Engineer: The target is Enterocin A Immunity, possibly just one domain of it: MGIQNEICTDLLDELNIVKDSDETIMTLKVKNAINEIINRRSYPSHFTNDDIERDLKKLYSNIHDLALYDYNQIGAEGQTSHSSNGTSRTWKDREDCLKGVFAWAGF

The starting binder is a nanobody: QVQLQESGGGLVQAGGSLRLSCAASGSTSGFQFMTWYRQAPGKQREWVATMDMFEDIIYASSVEGRFTLSRDNAKNTVYLQMNSLKPEDTAVYYCNLLLIGSDYWGQGTQVTVSS

A model of the two together, with the target as the first chain:
């Protein structure tokens, strides 16, 4: 089972997502999370798709948590109207999802 | 730049089949995701199916078992085979290509399923 399928399945199950509109949003967030992590990893041009996929599987937690975070931000839009104080914490929490995700060092 | 062109839409009776094509012109080497979305009049755009760069495929629950996504790398073309079509599948179908740093959309192809 590929990393996209695994994460989408897990997140849809965790949140009991059954509506097509919510499914659309979650799959978009998973796709965007994977794209962002690949961009940050800057894999060397000689990497095969198998090399990239192997590394992404080690980053399951980062991908899962980032997609979930961005999904929940849509649902929390009305809640942020109560606290301008919470905005700084929200940015820190997102970067926690990316802990350990650095550009690939080496060839 | 990449340009995407959808084709294969049309009018079909319920229970019928159509095959949509999404042909890419320009360099698509290193694509991350190829996704089909659909949008019916007055509704929000809805995810249909996605193929990632590893050729793993996921489907929306509303179409799983009826739709099949495939790719012809030589032609830079992705196909959506739609079987057992229902009136609720009526929509404009759009293909989307996500590369690192770039997001491309086709202009869509109309699918109309009559009862």
């Amino acid at each position: 089972m590929g990393i996209q399928n695994e994460i989408c399945t897990d997140l849809l199950d965790e949140l009991n997502i059954v509506k097509d509109s919510d499914e659309t949003i979650m799959t978009l967030k998973v796709k965007n999370a994977i794209n962002e992590i690949i961009n940050r990893r800057s894999y060397p041009s000689h990497f095969t798709n198998d090399d990239i996929e192997r590394d992404l599987k080690k980053l399951y937690s980062n991908i899962h948590d980032l997609a979930l975070y961005d999904y929940n931000q849509i649902g929390a839009e009305g809640q942020t109207s109560h606290s301008s104080n919470g905005t700084s914490r929200t940015w820190k929490d997102r970067e926690d999802c990316l802990k350990g995700v650095f550009a690939w060092a080496g060839f | 730049q990449v340009q995407l062109q959808e084709s294969g839409g049309g009018l079909v009776q319920a229970g019928g089949s159509l095959r949509l094509s999404c042909a890419a012109s320009g360099s698509t080497s290193g694509f991350q995701f190829m996704t089909w979305y659909r949008q019916a009049p007055g509704k929000q755009r809805e995810w249909v199916a996605t193929m990632d760069m590893f050729e793993d495929i996921i489907y929306a629950s509303s179409v799983e078992g009826r739709f099949t996504l495939s790719r012809d790398n030589a032609k830079n073309t992705v196909y959506l085979q739609m079987n057992s079509l229902k009136p609720e599948d009526t929509a404009v179908y759009y293909c989307n290509l996500l590369l690192i740093g770039s997001d491309y959309w086709g202009q869509g192809t109309q699918v109309t399923v009559s009862s």

How does it sit?

Analyst: The structures and outcomes here are all computed, and none is measured. Numbering runs sequentially along each chain, without an antibody scheme. The binder lies against a mostly helical surface. Its Thr35, Tyr37 and Asn96 hydrogen-bond to target Lys31, which binder Phe33 and Leu98 also touch. CDR2 reaches the target's N-terminus and the patch around Ile52, while framework Trp47 rests on target Glu23, Thr24 and Thr27.

Engineer: Take Thr35→Ile + Asp56→Gly. In CDR1, Thr35 hydrogen-bonds to target Lys31. In CDR2, Asp56 touches target Gly2, near the like charge of Glu53.

Analyst: The modelled interaction gets much weaker, with no reliable pose. Glycine removes a possible repulsion, but it may loosen the loop, and isoleucine cannot keep the hydrogen bond.

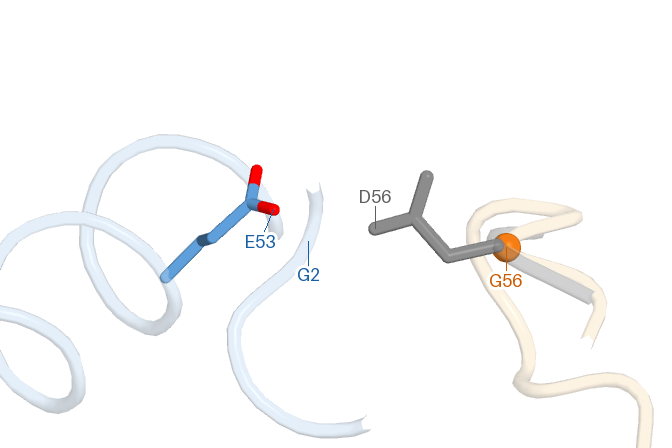
Asp56→Gly near target Gly2 and Glu53, overlaid on the parent's pose, with the old side chain gray, the new orange and target residues blue. These views use one predicted model apiece and draw its polar contacts as dashes; the description keeps to bonds found in a majority of the models.

Engineer: What about Phe33→Leu + Ile100→Ala? Phe33 lies against target Gln4, Lys31 and Ile34, and Ile100, in CDR3, against target Asn39.

Analyst: Predicted binding is far weaker, and the binder finds no clear placement. Both side chains shrink, plausibly giving up packing surface.

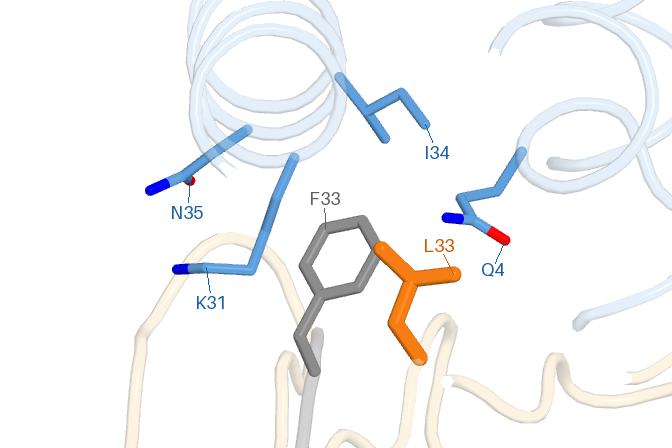
Phe33→Leu with target Gln4, Lys31, Ile34 and Asn35.

Engineer: And Gln32→Tyr + Ile58→Asp + Gly101→Arg? Gln32 grazes target Asn35 and Ile38, Ile58 in CDR2 meets target Gln4 and Asn5, and Gly101 has no steady partner.

Analyst: This is expected to reduce affinity sharply, and the pose is uncertain. Putting a charge at a nonpolar contact could be costly, though either bulky addition might also interfere.

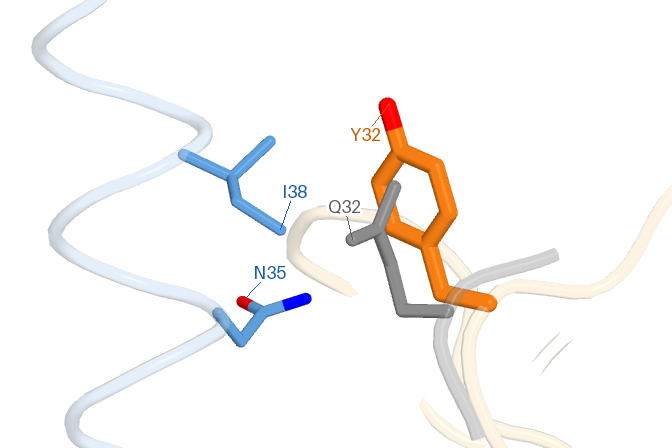
Gln32→Tyr near target Asn35 and Ile38, overlaid on the parent's pose.

Engineer: Consider Asp52→Trp + Met53→Asp in CDR2. Asp52 brushes target Gln4. Met53 touches target Ile52 and makes a backbone hydrogen bond with Asn49.

Analyst: The pair is predicted to impair binding severely. No dependable pose emerges, perhaps because tryptophan is too large or aspartate suits the hydrophobic neighbor poorly.

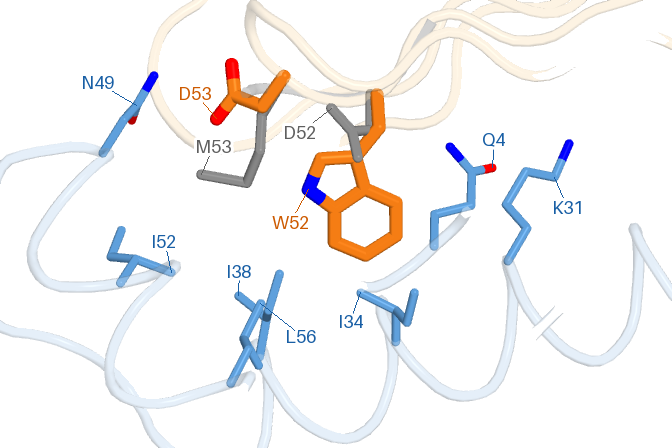
Asp52→Trp + Met53→Asp near target Gln4, Asn49 and Ile52, overlaid on the parent's pose.

Engineer: How about Leu98→Ile + Leu99→Ser in CDR3? Leu98 rests on target Lys31 and Asn35, while Leu99 only skims that asparagine.

Analyst: Predicted binding is much weaker, without a settled pose. Branching nearer the backbone at 98, or lost bulk at 99, may reshape the loop.

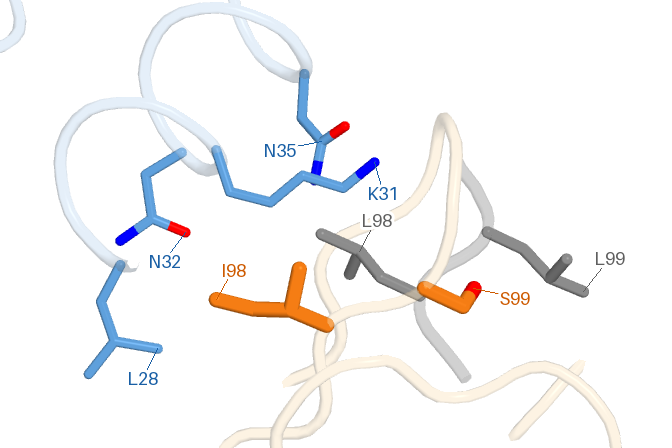
Leu98→Ile + Leu99→Ser with target Leu28, Lys31, Asn32 and Asn35.

Engineer: Then Leu99→Arg + Ile100→Tyr, replacing the light touch on target Asn35 and the contact with Asn39?

Analyst: That is predicted to diminish binding greatly. With no trustworthy pose, crowding by the larger side chains is only a guess.

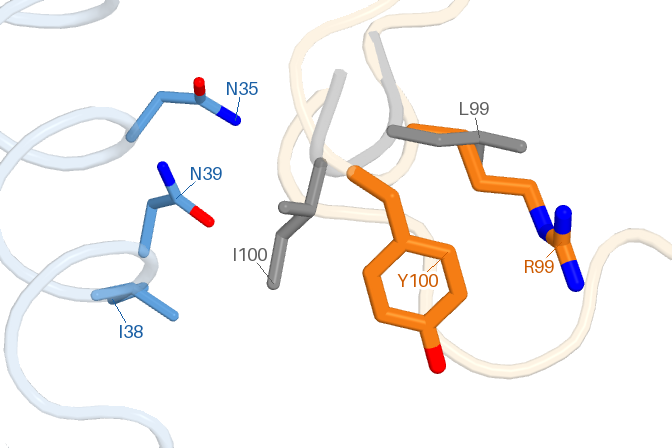
Leu99→Arg + Ile100→Tyr near target Asn35, Ile38 and Asn39, overlaid on the parent's pose.

Engineer: What of Ile58→Thr + Leu98→Phe? The isoleucine touches target Gln4 and Asn5, and the leucine target Lys31 and Asn35.

Analyst: The modelled interaction gets far weaker and the placement is unresolved, so contacts cannot show which substitution is responsible. The starting design remains the parent.

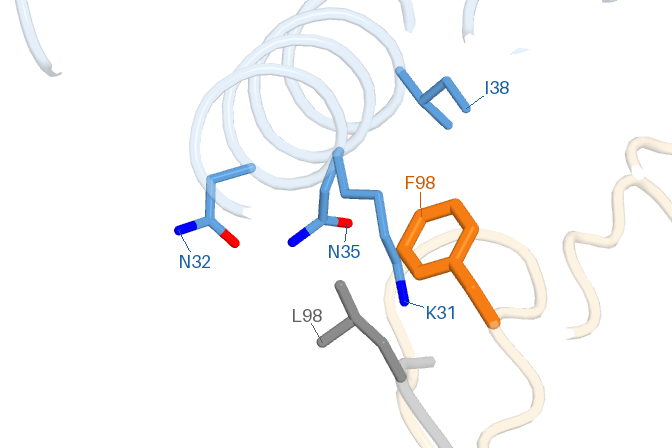
Leu98→Phe with target Lys31, Asn32, Asn35 and Ile38.

Engineer: Take Phe31→Tyr + Phe54→Leu + Tyr59→Phe. Phe31 in CDR1 and Tyr59 in CDR2 have no steady contacts. Phe54 covers target Asn49, Ile52, Glu53 and Leu56.

Analyst: Predicted binding is stronger, and this becomes the parent. The pose shifts, and Tyr31 takes over the patch Phe54 held, also reaching target Ile38. It hydrogen-bonds to target Glu53 and, through the backbone, to Asn49. Leu54 moves to target Gly2, and Phe59 stays out of contact. Binder Gly30, Thr50 and Asp52 gain hydrogen bonds, while Thr35 and Tyr37 lose theirs to target Lys31. Tyrosine plausibly suits a hydrophobic patch with an acidic edge, although the substitutions share the credit.

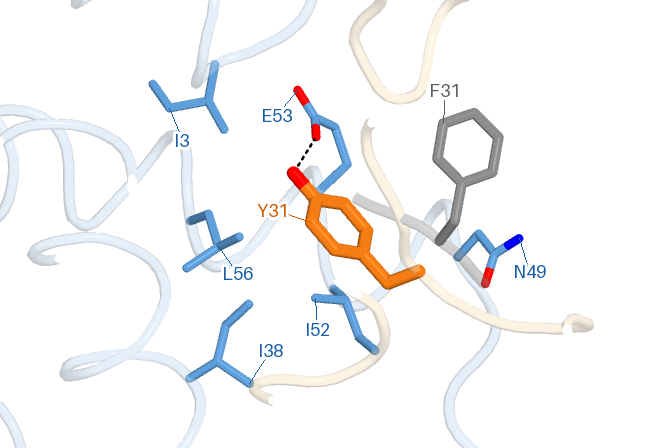
Phe31→Tyr with target Ile38, Asn49, Ile52, Glu53 and Leu56, the old binder overlaid on the new pose.

Engineer: From that parent, Ile57→Val + Leu98→Phe? Ile57, in CDR2, grazes target Asn5, and Leu98 still meets target Lys31 and Asn35.

Analyst: This is predicted to boost binding, and both are carried forward. Phe98 keeps those contacts and extends to target Ile38, while Val57 stays peripheral. Binder Thr50 now presses against target Asn5, and Phe33 leaves target Ile34. The ring's reach may help. Its earlier loss came with a different parent and companion substitution, so context probably matters.

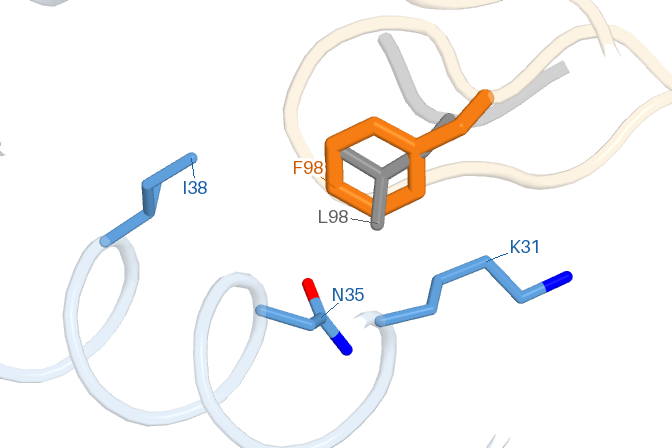
Leu98→Phe with target Lys31, Asn35 and Ile38.

Engineer: What about Ile58→Val + Phe98→Leu? Ile58 touches target Asn5, and Phe98 spans target Lys31, Asn35 and Ile38.

Analyst: The modelled interaction gets weaker. Val58 keeps its contact, but Leu98 falls short of target Ile38, and binder Ser62 loses a hydrogen bond to target Asp20. That supports a role for the ring without isolating it.

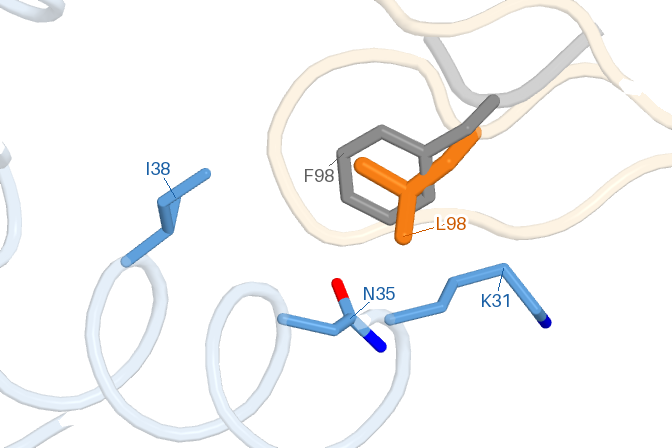
Phe98→Leu with target Lys31, Asn35 and Ile38.

Engineer: And Phe33→Tyr + Leu54→Ile + Phe98→Tyr? Phe33 contacts target Gln4 and Lys31, Leu54 target Gly2 and Glu53, and Phe98 target Lys31, Asn35 and Ile38.

Analyst: Expect a large drop in affinity. The binder docks differently: Tyr33 hydrogen-bonds to target Lys29, Tyr98 to target Asp22, and Ile54 has no steady contact. The added hydroxyls may fit poorly where the plain rings sit.

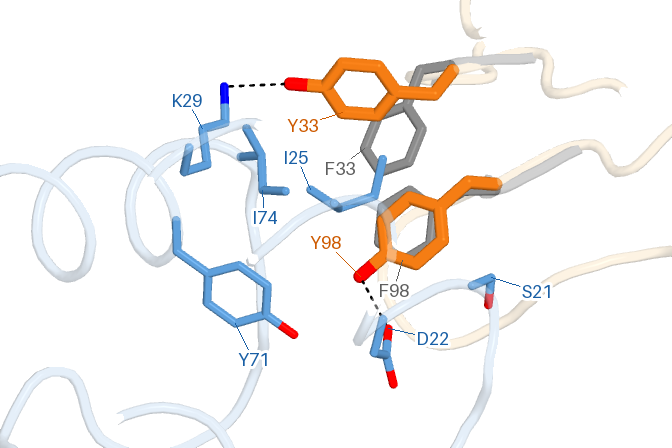
Phe33→Tyr + Phe98→Tyr with target Asp22, Ile25 and Lys29, the old binder overlaid on the new pose.

Engineer: Consider Tyr31→Ser + Ile58→Thr. Tyr31 fills the patch around target Ile52 and bonds to Glu53, while Ile58 rests on target Asn5.

Analyst: These are predicted to impair binding heavily. Ser31 retains only target Ile52 and the backbone bond with Asn49. Thr58 adds a hydrogen bond to target Asn5, which apparently cannot offset the missing ring.

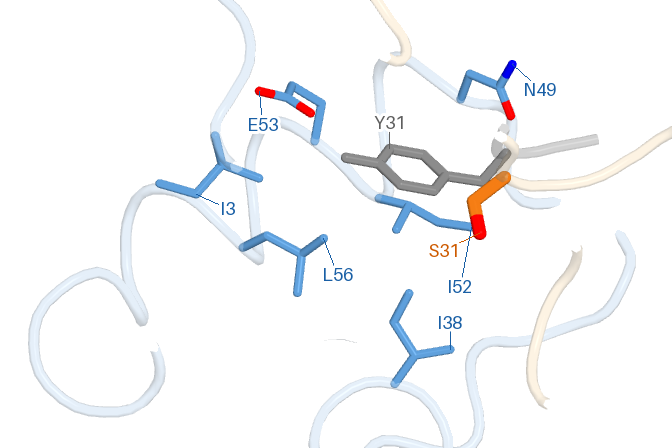
Tyr31→Ser with target Ile38, Asn49, Ile52, Glu53 and Leu56.

Engineer: How does Asp52→Glu + Ile58→Lys fare? Asp52 hydrogen-bonds to target Asn5 and the backbone of Gly2, and Ile58 touches the same asparagine.

Analyst: Predicted binding is far weaker, despite new hydrogen bonds from Glu52 to the backbone of target Ile3, Gln4 and Asn5, and from Lys58 to target Thr9. Binder Thr50 loses its bond with target Asn5, and Leu54 leaves target Gly2. The longer side chains may displace CDR2, but the contacts explain this only partly.

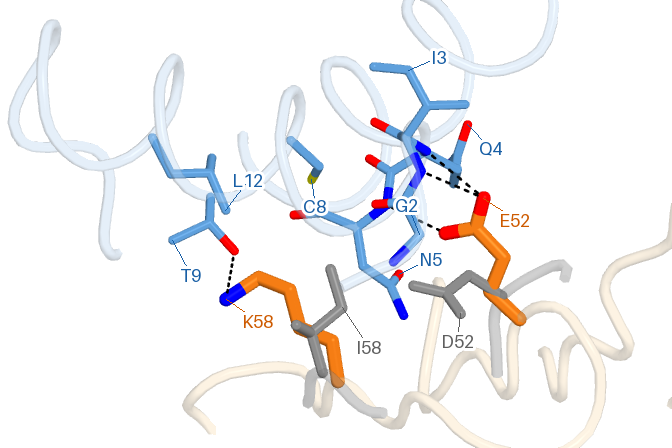
Asp52→Glu + Ile58→Lys with target Gly2, Ile3, Gln4, Asn5 and Thr9.

Engineer: Take Tyr31→Leu + Leu54→Tyr + Phe98→Met. These sit, respectively, on the target's Ile52 patch, its Gly2 and Glu53, and its Lys31, Asn35 and Ile38.

Analyst: The combination is expected to reduce affinity greatly. Leu31 keeps just the backbone bond with target Asn49, and Met98 touches only target Lys31. Tyr54 adds target Met1, seemingly a poor return for the lost aromatic packing.

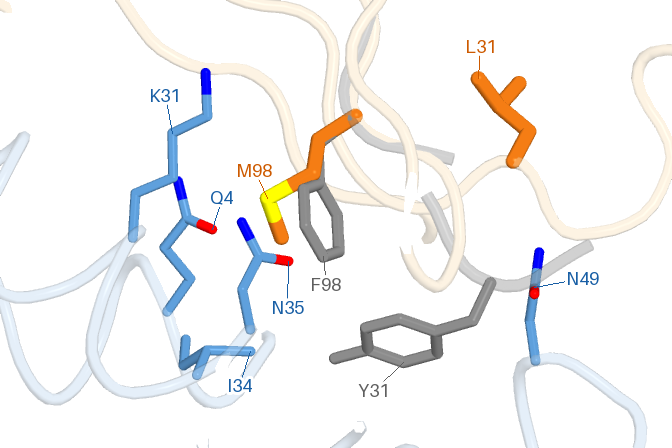
Tyr31→Leu + Phe98→Met with target Lys31, Asn35 and Asn49, the old binder overlaid on the new pose.

Engineer: What about Met53→Phe + Val57→Tyr? Met53 lies against target Asn49, and Val57 hardly reaches target Asn5.

Analyst: The modelled interaction gets much weaker, with no credible pose. CDR2 may lack room for one or both rings.

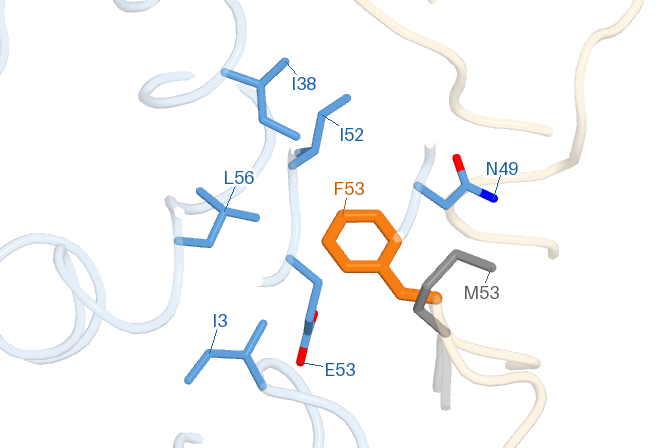
Met53→Phe with target Ile38, Asn49, Ile52, Glu53 and Leu56.

Engineer: And Thr50→Ser + Asp52→Leu in CDR2? Both original residues touch and hydrogen-bond to target Asn5, Thr50 through the backbone. Asp52 also bonds to target Gly2.

Analyst: This is predicted to diminish binding sharply, and the docking is uncertain. Leucine's side chain cannot hydrogen-bond and serine lacks threonine's methyl, so the hold on the target's N-terminus probably suffers.

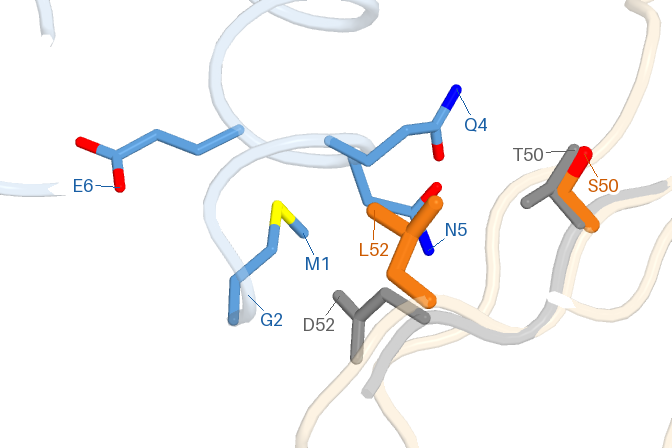
Thr50→Ser + Asp52→Leu near target Gly2, Gln4 and Asn5, overlaid on the parent's pose.

Engineer: Consider Tyr31→Phe + Leu54→Phe + Ile58→Thr. Tyr31 occupies the target's Ile52 patch, Leu54 touches target Gly2 and Glu53, and Ile58 target Asn5.

Analyst: Predicted binding is much weaker. Phe54 and Thr58 keep those partners, but Phe31 merely brushes target Asn49. The tyrosine hydroxyl may anchor the ring, though every design containing Thr58 also fares poorly.

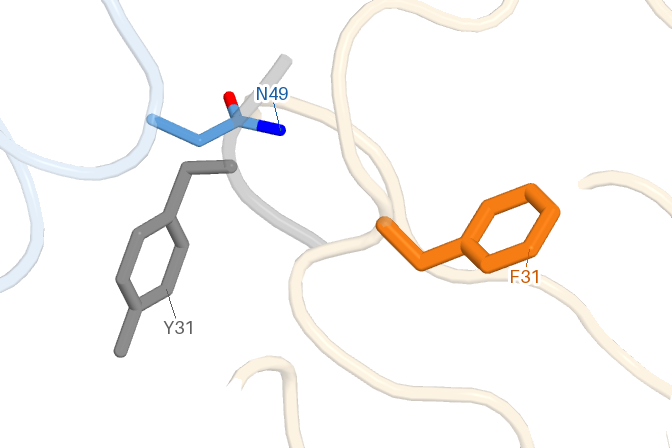
Tyr31→Phe with target Asn49, the old binder overlaid on the new pose.

Engineer: What of Val57→Gln + Asp103→Tyr? Val57 skims target Asn5, and Asp103, in CDR3, forms a salt bridge with target Lys31.

Analyst: The pair is predicted to impair binding severely, leaving no reliable pose. Losing the charge pair is a likely cause, although glutamine may contribute.

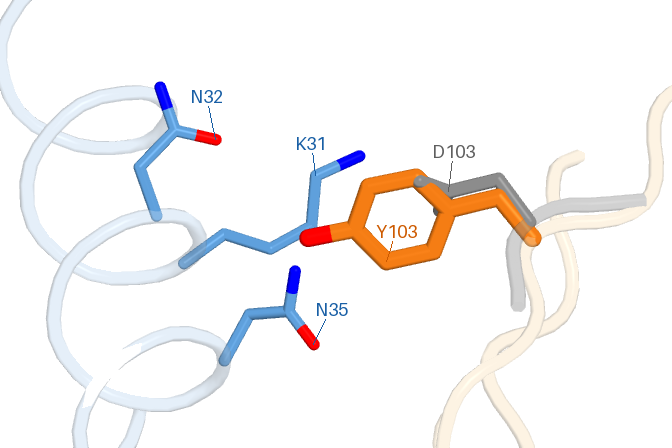
Asp103→Tyr near target Lys31, Asn32 and Asn35, overlaid on the parent's pose.

Engineer: Which design comes out best?

Analyst: The one carrying Phe31→Tyr + Phe54→Leu + Ile57→Val + Tyr59→Phe + Leu98→Phe. Its predicted binding is far stronger than the starting design's, with a confidently modelled interface: QVQLQESGGGLVQAGGSLRLSCAASGSTSGYQFMTWYRQAPGKQREWVATMDMLEDVIFASSVEGRFTLSRDNAKNTVYLQMNSLKPEDTAVYYCNLFLIGSDYWGQGTQVTVSS

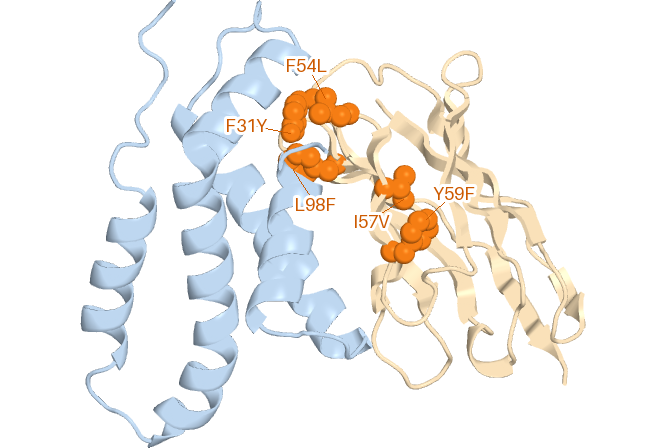
The final complex, with the target pale blue, the binder pale orange and side chains that differ from the start as orange spheres.

Engineer: So what does this target want from a binder?

Analyst: The predictions favor tyrosine at binder position 31, covering target Ile38, Ile52 and Leu56 while hydrogen-bonding to Glu53. Around target Lys31, they favor phenylalanines at 33 and 98, the latter reaching target Ile38, and Asp103 for the salt bridge. At the target's N-terminus, they favor compact, polar Thr50 and Asp52, with aliphatic Leu54 and Ile58 alongside. Framework Trp47, Ser61 and Ser62 hold the target stretch from Asp20 to Thr27, though no design varies them.

They disfavor losing tyrosine at 31, adding hydroxyls at 33 and 98, crowding CDR2, putting polar or charged residues at 58, and removing the charge at 103. Extra hydrogen bonds alone do not ensure stronger predicted binding. Since every design combines substitutions, each single-position preference remains an inference.